Shaping a minibinder against a LOB domain-containing protein

The binder covers a long helix of the target, where hydrophobic side chains mingle with glutamates and glutamines, and an adjoining cluster of shorter helices and loops. The target is a LOB domain-containing protein from rosids, and the binder is a 94-residue minibinder with two helices joined by a loop. All structures and outcomes here are computed predictions, with no experiment behind them.

Target sequence: MSGNCSPCASCKLLRRRCSQNCLFAPYFPANDLHKFAMVHKVFGCKNLTKMLKDVPVEKREDVVKSLVYEANARVRNPVYGCVGIISNLEIQVSELQTQLAVAQTEILTMKMQQAFTFNNGDISP

Starting binder: MSDEELEKRLEKRIKKAKKIKRKLKKLFELPPKFIKIARFTAKWEFENVKNGDDDFPFPSEKRLSPEAIVDAYFLFESLVARFKSLRESLFEDF

Here is the predicted structure of the unmutated complex.
């Protein structure tokens, strides 16, 4: 547990003293200023604080990873962020699902034709 | 159509269906982190838009519209439902 002498990336960027109870220190070490700068630019300190405090401590690392990913997505797509990625995945799933259903129907039809041809050739008197 | 020709066409269609199944399985191999990330952000922002919390501002230059947030929430639930439905189909033999 670090003392007040080693500010984390958030406190360094915000120019404030980093206490032992700093909310961001576990997730934004001093050597990765760019990660915090990006997340801070997209969400702001108030929103980040509320988001982290709204979840149990054991889930906060996953939340930070989630916010870093969304911040990156919004930098590349300011209007949609991850919504654009989700929409594209939904479209891909829908298209492939339709193609599979068509292919499966065609296979079933051809197997029925194959069975009909075989049975006609095997008809006993 | 001859029995040999029908057999060749059937094999071609089975190969195509297997290729489609592999593409779908690859989409399921996308990191669960991505789906978890999209669900958390969309749900959290949707609840804040729904409750009208004006004290929770995102910077205006990076704010998703309320419509995009609502779309993300419902698109995510649609995607999850479709993946559940596809799981049985992906493991059936021809």

Each candidate is built on, and compared with, the parent sequence, meaning the best design so far. Substitutions are always in the binder, and target residues are identified as such.

Q: Are asparagine in place of Arg13 and tryptophan in place of Phe56 predicted to improve or spoil binding?

A: They seem to do neither, so the parent sequence stays. In the first helix, Arg13 forms a salt bridge with target Glu106 and touches target Met110, whereas Asn13 simply rests against target Glu106 and Ile107. In the loop, either aromatic ring meets target Asn47. The salt bridge appears dispensable.

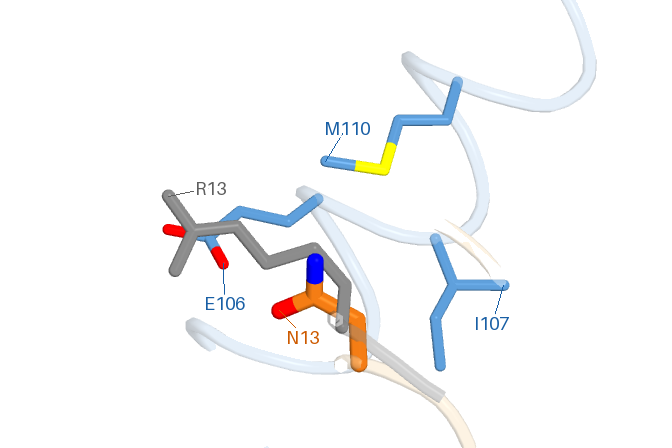
Asparagine (orange) in place of Arg13 (gray), with target Glu106, Ile107 and Met110 in blue. These views use one predicted model apiece and draw its polar contacts as dashes; the discussion ignores those that don't recur across predictions.

Q: Is the interaction likely to be reinforced by histidine in place of Leu27, tryptophan in place of Glu45 and tyrosine in place of Arg82?

A: No, it is predicted to be undermined, and the candidate is dropped. In the parent, Leu27 lies against target Gln92 and Val93, while Glu45 and Arg82 form salt bridges with target Arg74 and Glu90, respectively. The candidate cannot be placed reliably on the target. Removing those charges and a hydrophobic side chain may be costly, but the effects cannot be separated.

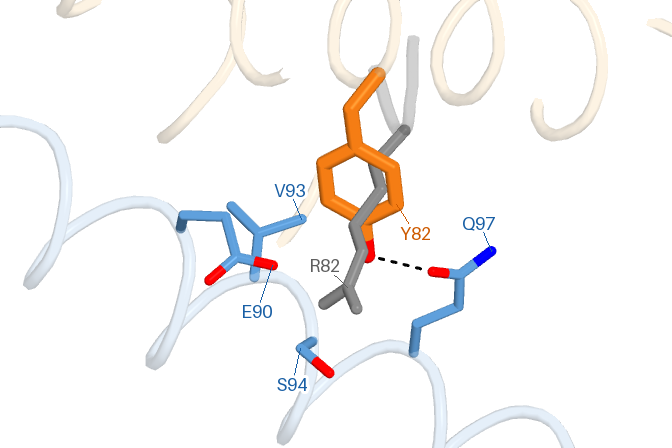
Tyrosine in place of Arg82, with target Glu90, Val93, Ser94 and Gln97.

Q: How does alanine in place of Pro59 compare with the parent sequence in predicted affinity?

A: It matches the parent closely and is not kept. Neither residue holds a lasting contact from this loop position. Elsewhere, Asn48 gains a hydrogen bond to target Lys50 and Leu75 reaches target Glu90, without evident benefit.

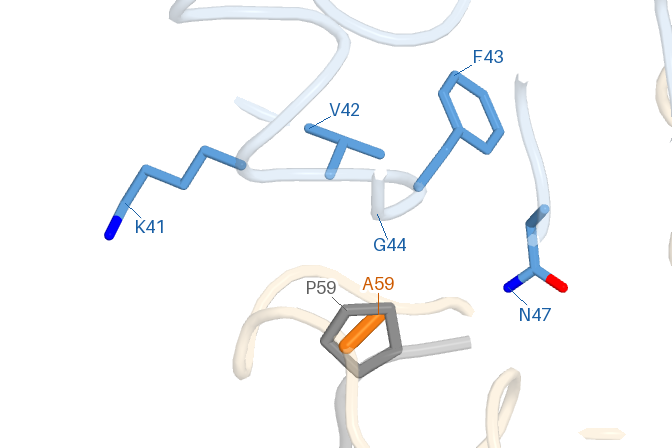
Alanine in place of Pro59, with target Lys41 through Gly44 and Asn47.

Q: Do lysine in place of Arg13 and valine in place of Ala17 tend to improve or spoil modelled binding?

A: Neither, it seems, and the parent stands. Lys13 preserves the salt bridge to target Glu106. Val17 fits against target Leu100, Ala103 and Ile107, which alanine only grazes, but Phe94 loses its contact with target Ile107. The gain and loss may cancel.

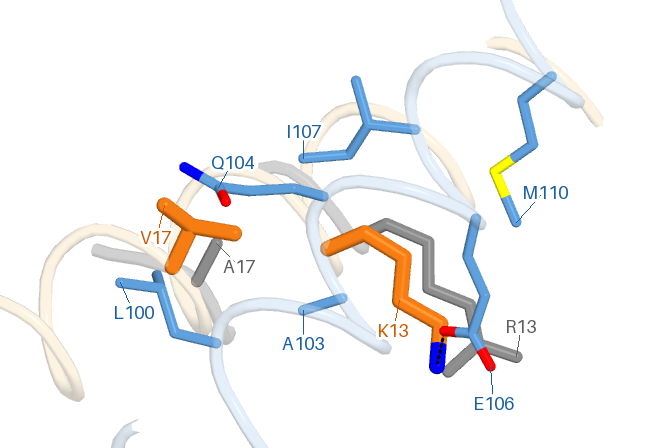
Lysine in place of Arg13 and valine in place of Ala17, with target Leu100, Ala103, Glu106 and Ile107.

Q: Are methionine in place of Glu7 and lysine in place of Arg63 likely to reinforce the interaction?

A: No, the prediction is a weaker interaction, and both are discarded. Glu7, early in the first helix, hydrogen-bonds to target Gln114, while Arg63 in the loop has no consistent partner. Losing that bond is a plausible cause, but the candidate's position is too uncertain to confirm it.

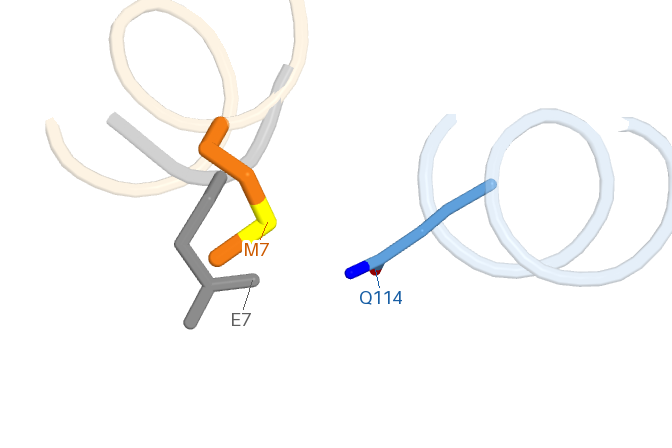
Methionine in place of Glu7, with target Gln114.

Q: How does the computed affinity with isoleucine in place of Arg82 compare with the parent's?

A: The two are closely matched, so arginine stays. From the second helix, Arg82 pairs with target Glu90 and leans on target Val93, and the shorter isoleucine hardly reaches either. This salt bridge seems to add little, so its loss alone probably does not explain the earlier setback involving Tyr82.

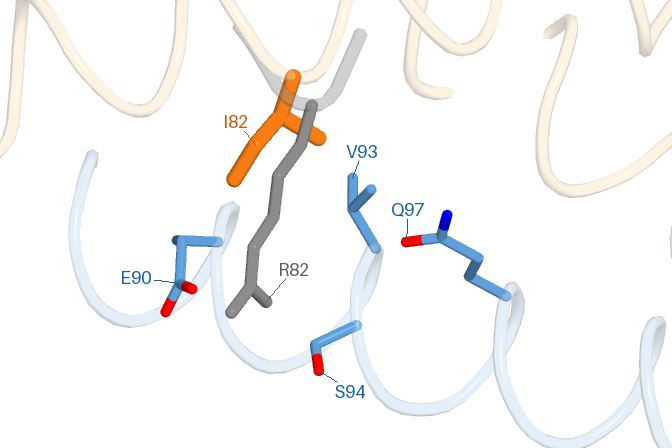
Isoleucine in place of Arg82, with target Glu90, Val93, Ser94 and Gln97.

Q: Would glutamate in place of Arg13 and tyrosine in place of Ile37 tend to improve or spoil binding?

A: They are predicted to improve it, and both enter the parent sequence. Tyr37 keeps isoleucine's contacts with target Ser66 and Tyr69 and extends to target Lys65. Glu13 gives up the salt bridge but lies along target Ala103, Glu106, Ile107 and Met110. Phe28, Ala38 and Phe40 gain contacts, while Leu75 and Phe94 lose some. A closer fit of the first helix may explain the gain, though neither substitution is tested alone.

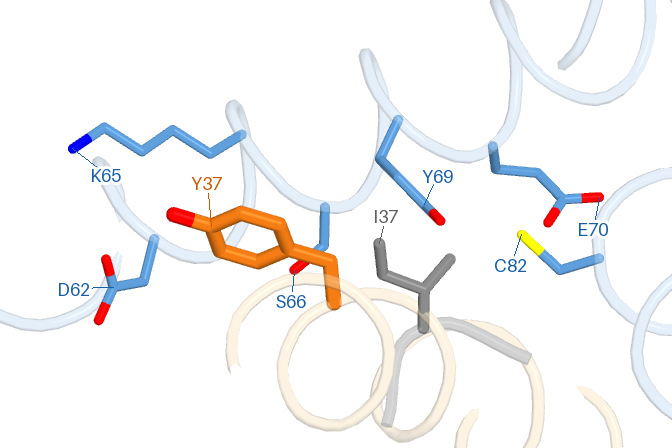
Tyrosine in place of Ile37, with target Lys65, Ser66 and Tyr69.

Q: Is isoleucine in place of Leu24 likely to reinforce the interaction?

A: No, it is expected to leave it as is, and leucine remains. Leu24 touches target Val93 and Leu96, while isoleucine touches only the latter, and Phe56 picks up target Lys50. This first-helix site appears to tolerate either hydrophobic shape.

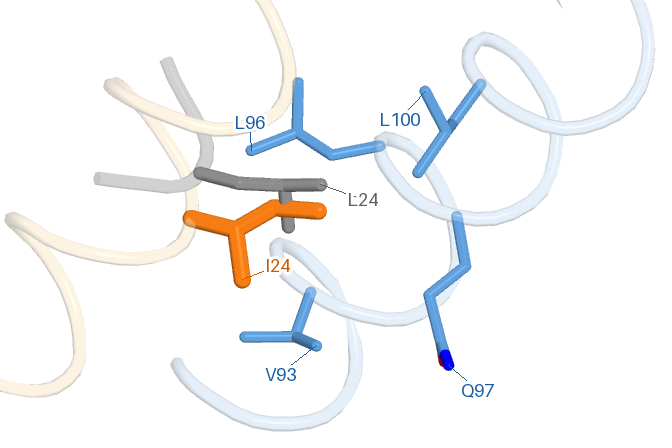
Isoleucine in place of Leu24, with target Val93, Leu96, Gln97 and Leu100.

Q: With tryptophan in place of Ile20 and glutamine in place of Asn48, how does predicted affinity compare with the parent's?

A: It falls short, and neither is kept. Ile20 sits against target Leu96, Gln99 and Leu100. Trp20 trades target Leu96 for target Ala103 and hydrogen-bonds to target Gln99. Gln48 hydrogen-bonds to target Lys50, which asparagine only brushes. The contacts give no clear cause, although new hydrogen bonds may earn little where they compete with water.

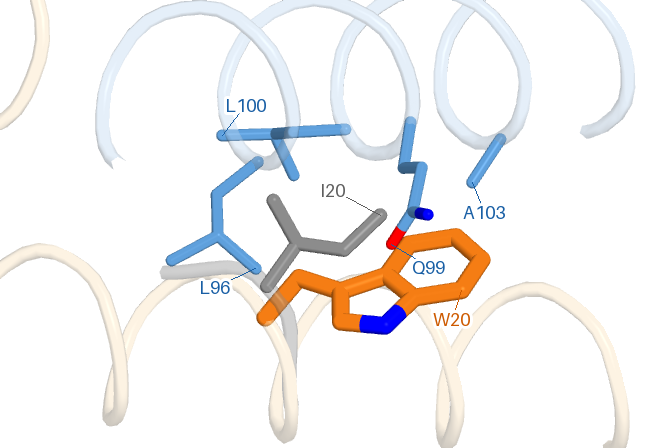
Tryptophan in place of Ile20, with target Leu96, Gln99, Leu100 and Ala103.

Q: Is the interaction likely to be reinforced by leucine in place of Pro31, valine in place of Phe34 and proline in place of Arg63?

A: Yes, it is predicted to be reinforced, and all three are carried forward. Pro31 has no stable partner, whereas Leu31 meets target Ile86, Leu89 and Glu90. Val34 retains target Tyr69 and Ile85 and, along with Ile35, gains target Ile86. Position 63 still makes no lasting contact, and Lys36 loses its salt bridge to target Asp62. Covering the hydrophobic patch and removing a proline from the first helix could both help, but the credit belongs to the set.

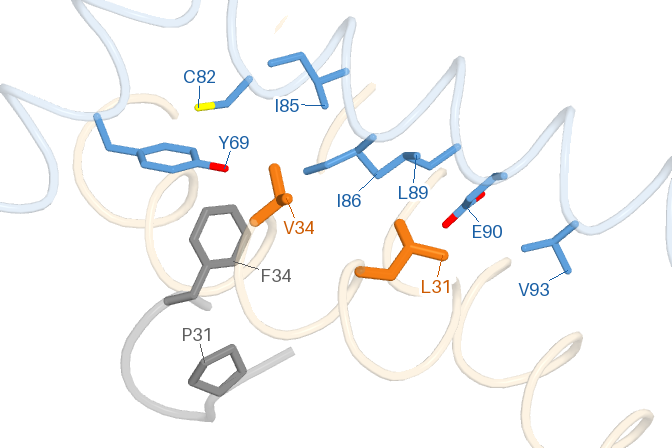
Valine in place of Phe34 and leucine in place of Pro31, with target Tyr69, Ile85, Ile86, Leu89 and Glu90, the earlier binder overlaid on the candidate's pose.

Q: Does serine in place of Lys62 tend to improve or spoil computed binding?

A: It tends to improve it, and Ser62 joins the parent sequence. Lys62 only skims target Lys41 and Val42, whereas the backbone of Ser62 hydrogen-bonds to the backbone of target Lys41. A small, neutral side chain probably lets the loop approach this positively charged residue. The gain comes even though Glu13 now sits near the like charge of target Glu106.

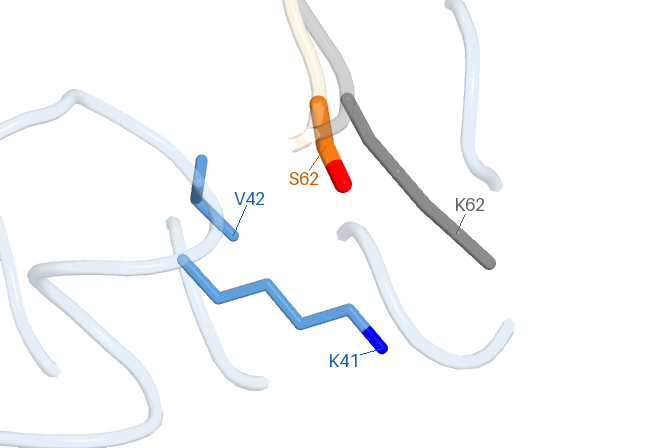
Serine in place of Lys62, with target Lys41 and Val42.

Q: Are methionine in place of Trp44, serine in place of Asp55 and lysine in place of Phe76 likely to reinforce the interaction?

A: No, they are predicted to undermine it severely, and the parent stands. Trp44 covers target Asn47, Lys50 and Met51 and hydrogen-bonds to target Asp54, while methionine scarcely reaches target Met51. Ser55 adds a backbone hydrogen bond to target Asn47. Lys76 still meets target Val83 and Ile86, but brings a charge to that hydrophobic surface, and Leu31 and Ile35 lose target Ile86. Removing either aromatic ring could be responsible.

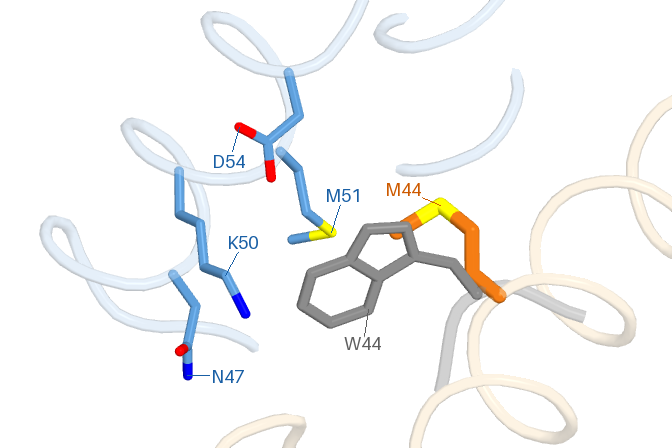
Methionine in place of Trp44, with target Asn47, Lys50, Met51 and Asp54.

Q: How does a candidate with lysine in place of both Leu30 and Phe76 compare with the parent in modelled affinity?

A: It falls far short and is set aside. Lys30 loses leucine's contact with target Leu89. Lys76 only grazes target Ile86, where phenylalanine covers target Val83 and Ile86, and Leu31 again loses part of its packing. Both substitutions put charge opposite hydrophobic side chains, which probably accounts for the drop.

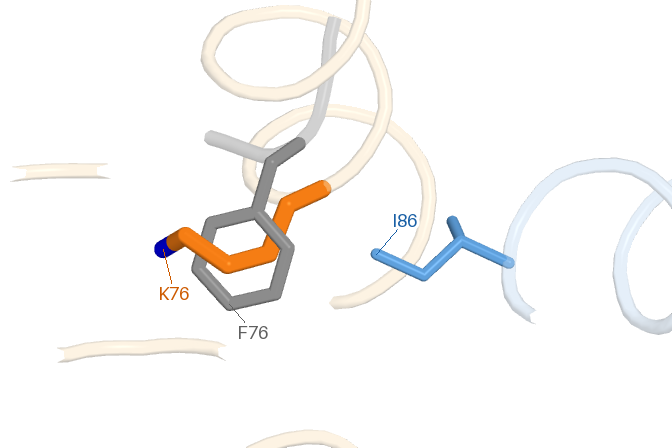
Lysine in place of Phe76, with target Ile86, the parent overlaid on the candidate's pose.

Q: Would phenylalanine in place of Leu31, methionine in place of Glu61 and aspartate in place of Phe76 improve or spoil predicted binding?

A: They spoil it badly, and none is retained. Phe31 exchanges target Ile86 for target Val93, and Met61 loses glutamate's contact with target Lys41. Asp76 no longer engages the target, and its neighbors Ala72 and Leu75 lose contacts too. Every candidate with a charge at position 76 fares far worse, which implicates that site, although other substitutions always accompany it.

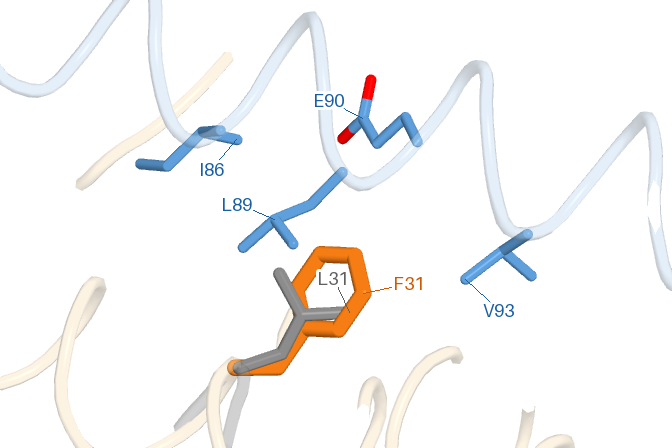
Phenylalanine in place of Leu31, with target Ile86, Leu89, Glu90 and Val93.

Q: Is the interaction likely to be reinforced by valine in place of Thr41 and lysine in place of Glu61?

A: No, it is predicted to be greatly weakened, so the parent remains. Thr41 rests against target Phe43 and Glu70, and Glu61 against target Lys41. Lys61 might repel that target lysine, but no dependable arrangement emerges for the candidate, and this pair alone cannot show which substitution matters.

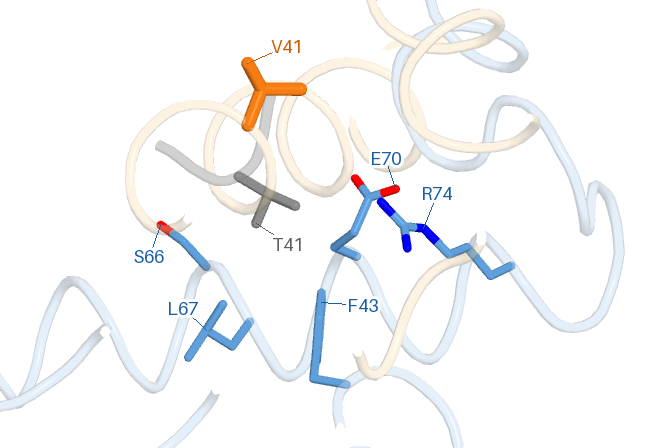
Valine in place of Thr41, overlaid on the parent's pose, with target Phe43, Ser66, Leu67, Glu70 and Arg74.

Q: Does valine in place of Thr41, by itself, tend to improve or spoil modelled binding?

A: It spoils it severely, and threonine stays. Again the binder has no reliable placement, so this substitution suffices for a large loss. Valine is close to threonine in shape but has a methyl group instead of the hydroxyl. That hydroxyl probably suits the charged target Glu70, to which it hydrogen-bonds in the earlier candidate containing Met44.

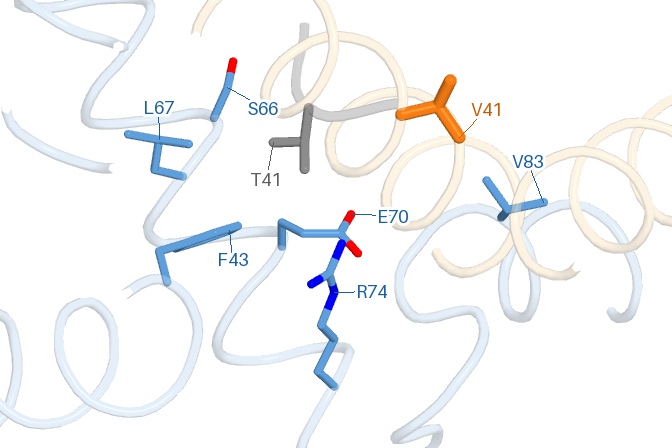
Valine in place of Thr41, overlaid on the parent's pose, with target Phe43, Glu70, Arg74 and Val83.

Q: Are valine in place of Ile20, valine in place of Ala38 and isoleucine in place of Leu86 likely to reinforce the interaction?

A: No, they are expected to undermine it and are not adopted. Val20 keeps isoleucine's partners. Val38 reaches beyond target Cys82 to target Tyr69 and Ile86, and binder Ile86 adds target Gln97 alongside target Val93. However, Leu24 loses target Gln97 and Leu27 loses target Gln92. Extra bulk at position 38 might shift the first helix, but the contacts leave the cause open.

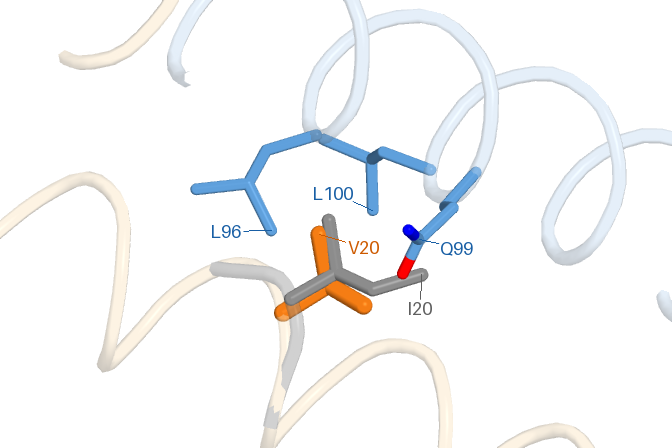
Valine in place of Ile20, with target Leu96, Gln99 and Leu100.

The best design overall carries Glu13, Leu31, Val34, Tyr37, Ser62 and Pro63. It is predicted to be far better than the starting binder, and its interface is modelled with confidence.

Final binder: MSDEELEKRLEKEIKKAKKIKRKLKKLFELLPKVIKYARFTAKWEFENVKNGDDDFPFPSESPLSPEAIVDAYFLFESLVARFKSLRESLFEDF

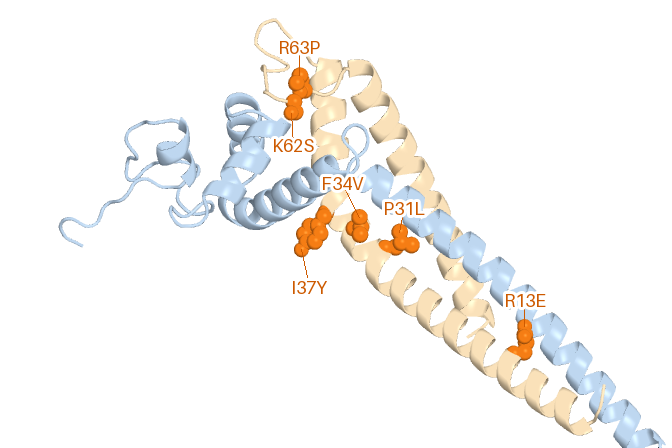
The whole final complex, with the target pale blue, the binder pale orange and side chains that differ from the start as orange spheres.

The predictions favor hydrophobic cover for target Val83, Ile85, Ile86 and Leu89, supplied by binder Leu30, Leu31, Val34, Ile35, Phe76 and Leu79. Aliphatic residues at binder positions 20, 24 and 27 continue that cover along the long helix. Against the target's shorter helices and loops, the favored design has aromatic Tyr37 and Trp44, the small hydroxyl-bearing Thr41, and a small, neutral Ser62 that allows the backbones to meet.

Salt bridges from binder positions 13 and 82 appear optional, and added contacts do not by themselves bring better predicted binding. The clearest substitution to avoid is valine in place of Thr41. On the less direct evidence of combined substitutions, the predictions also disfavor a charge at binder position 76 or 30 and the loss of the Trp44 ring.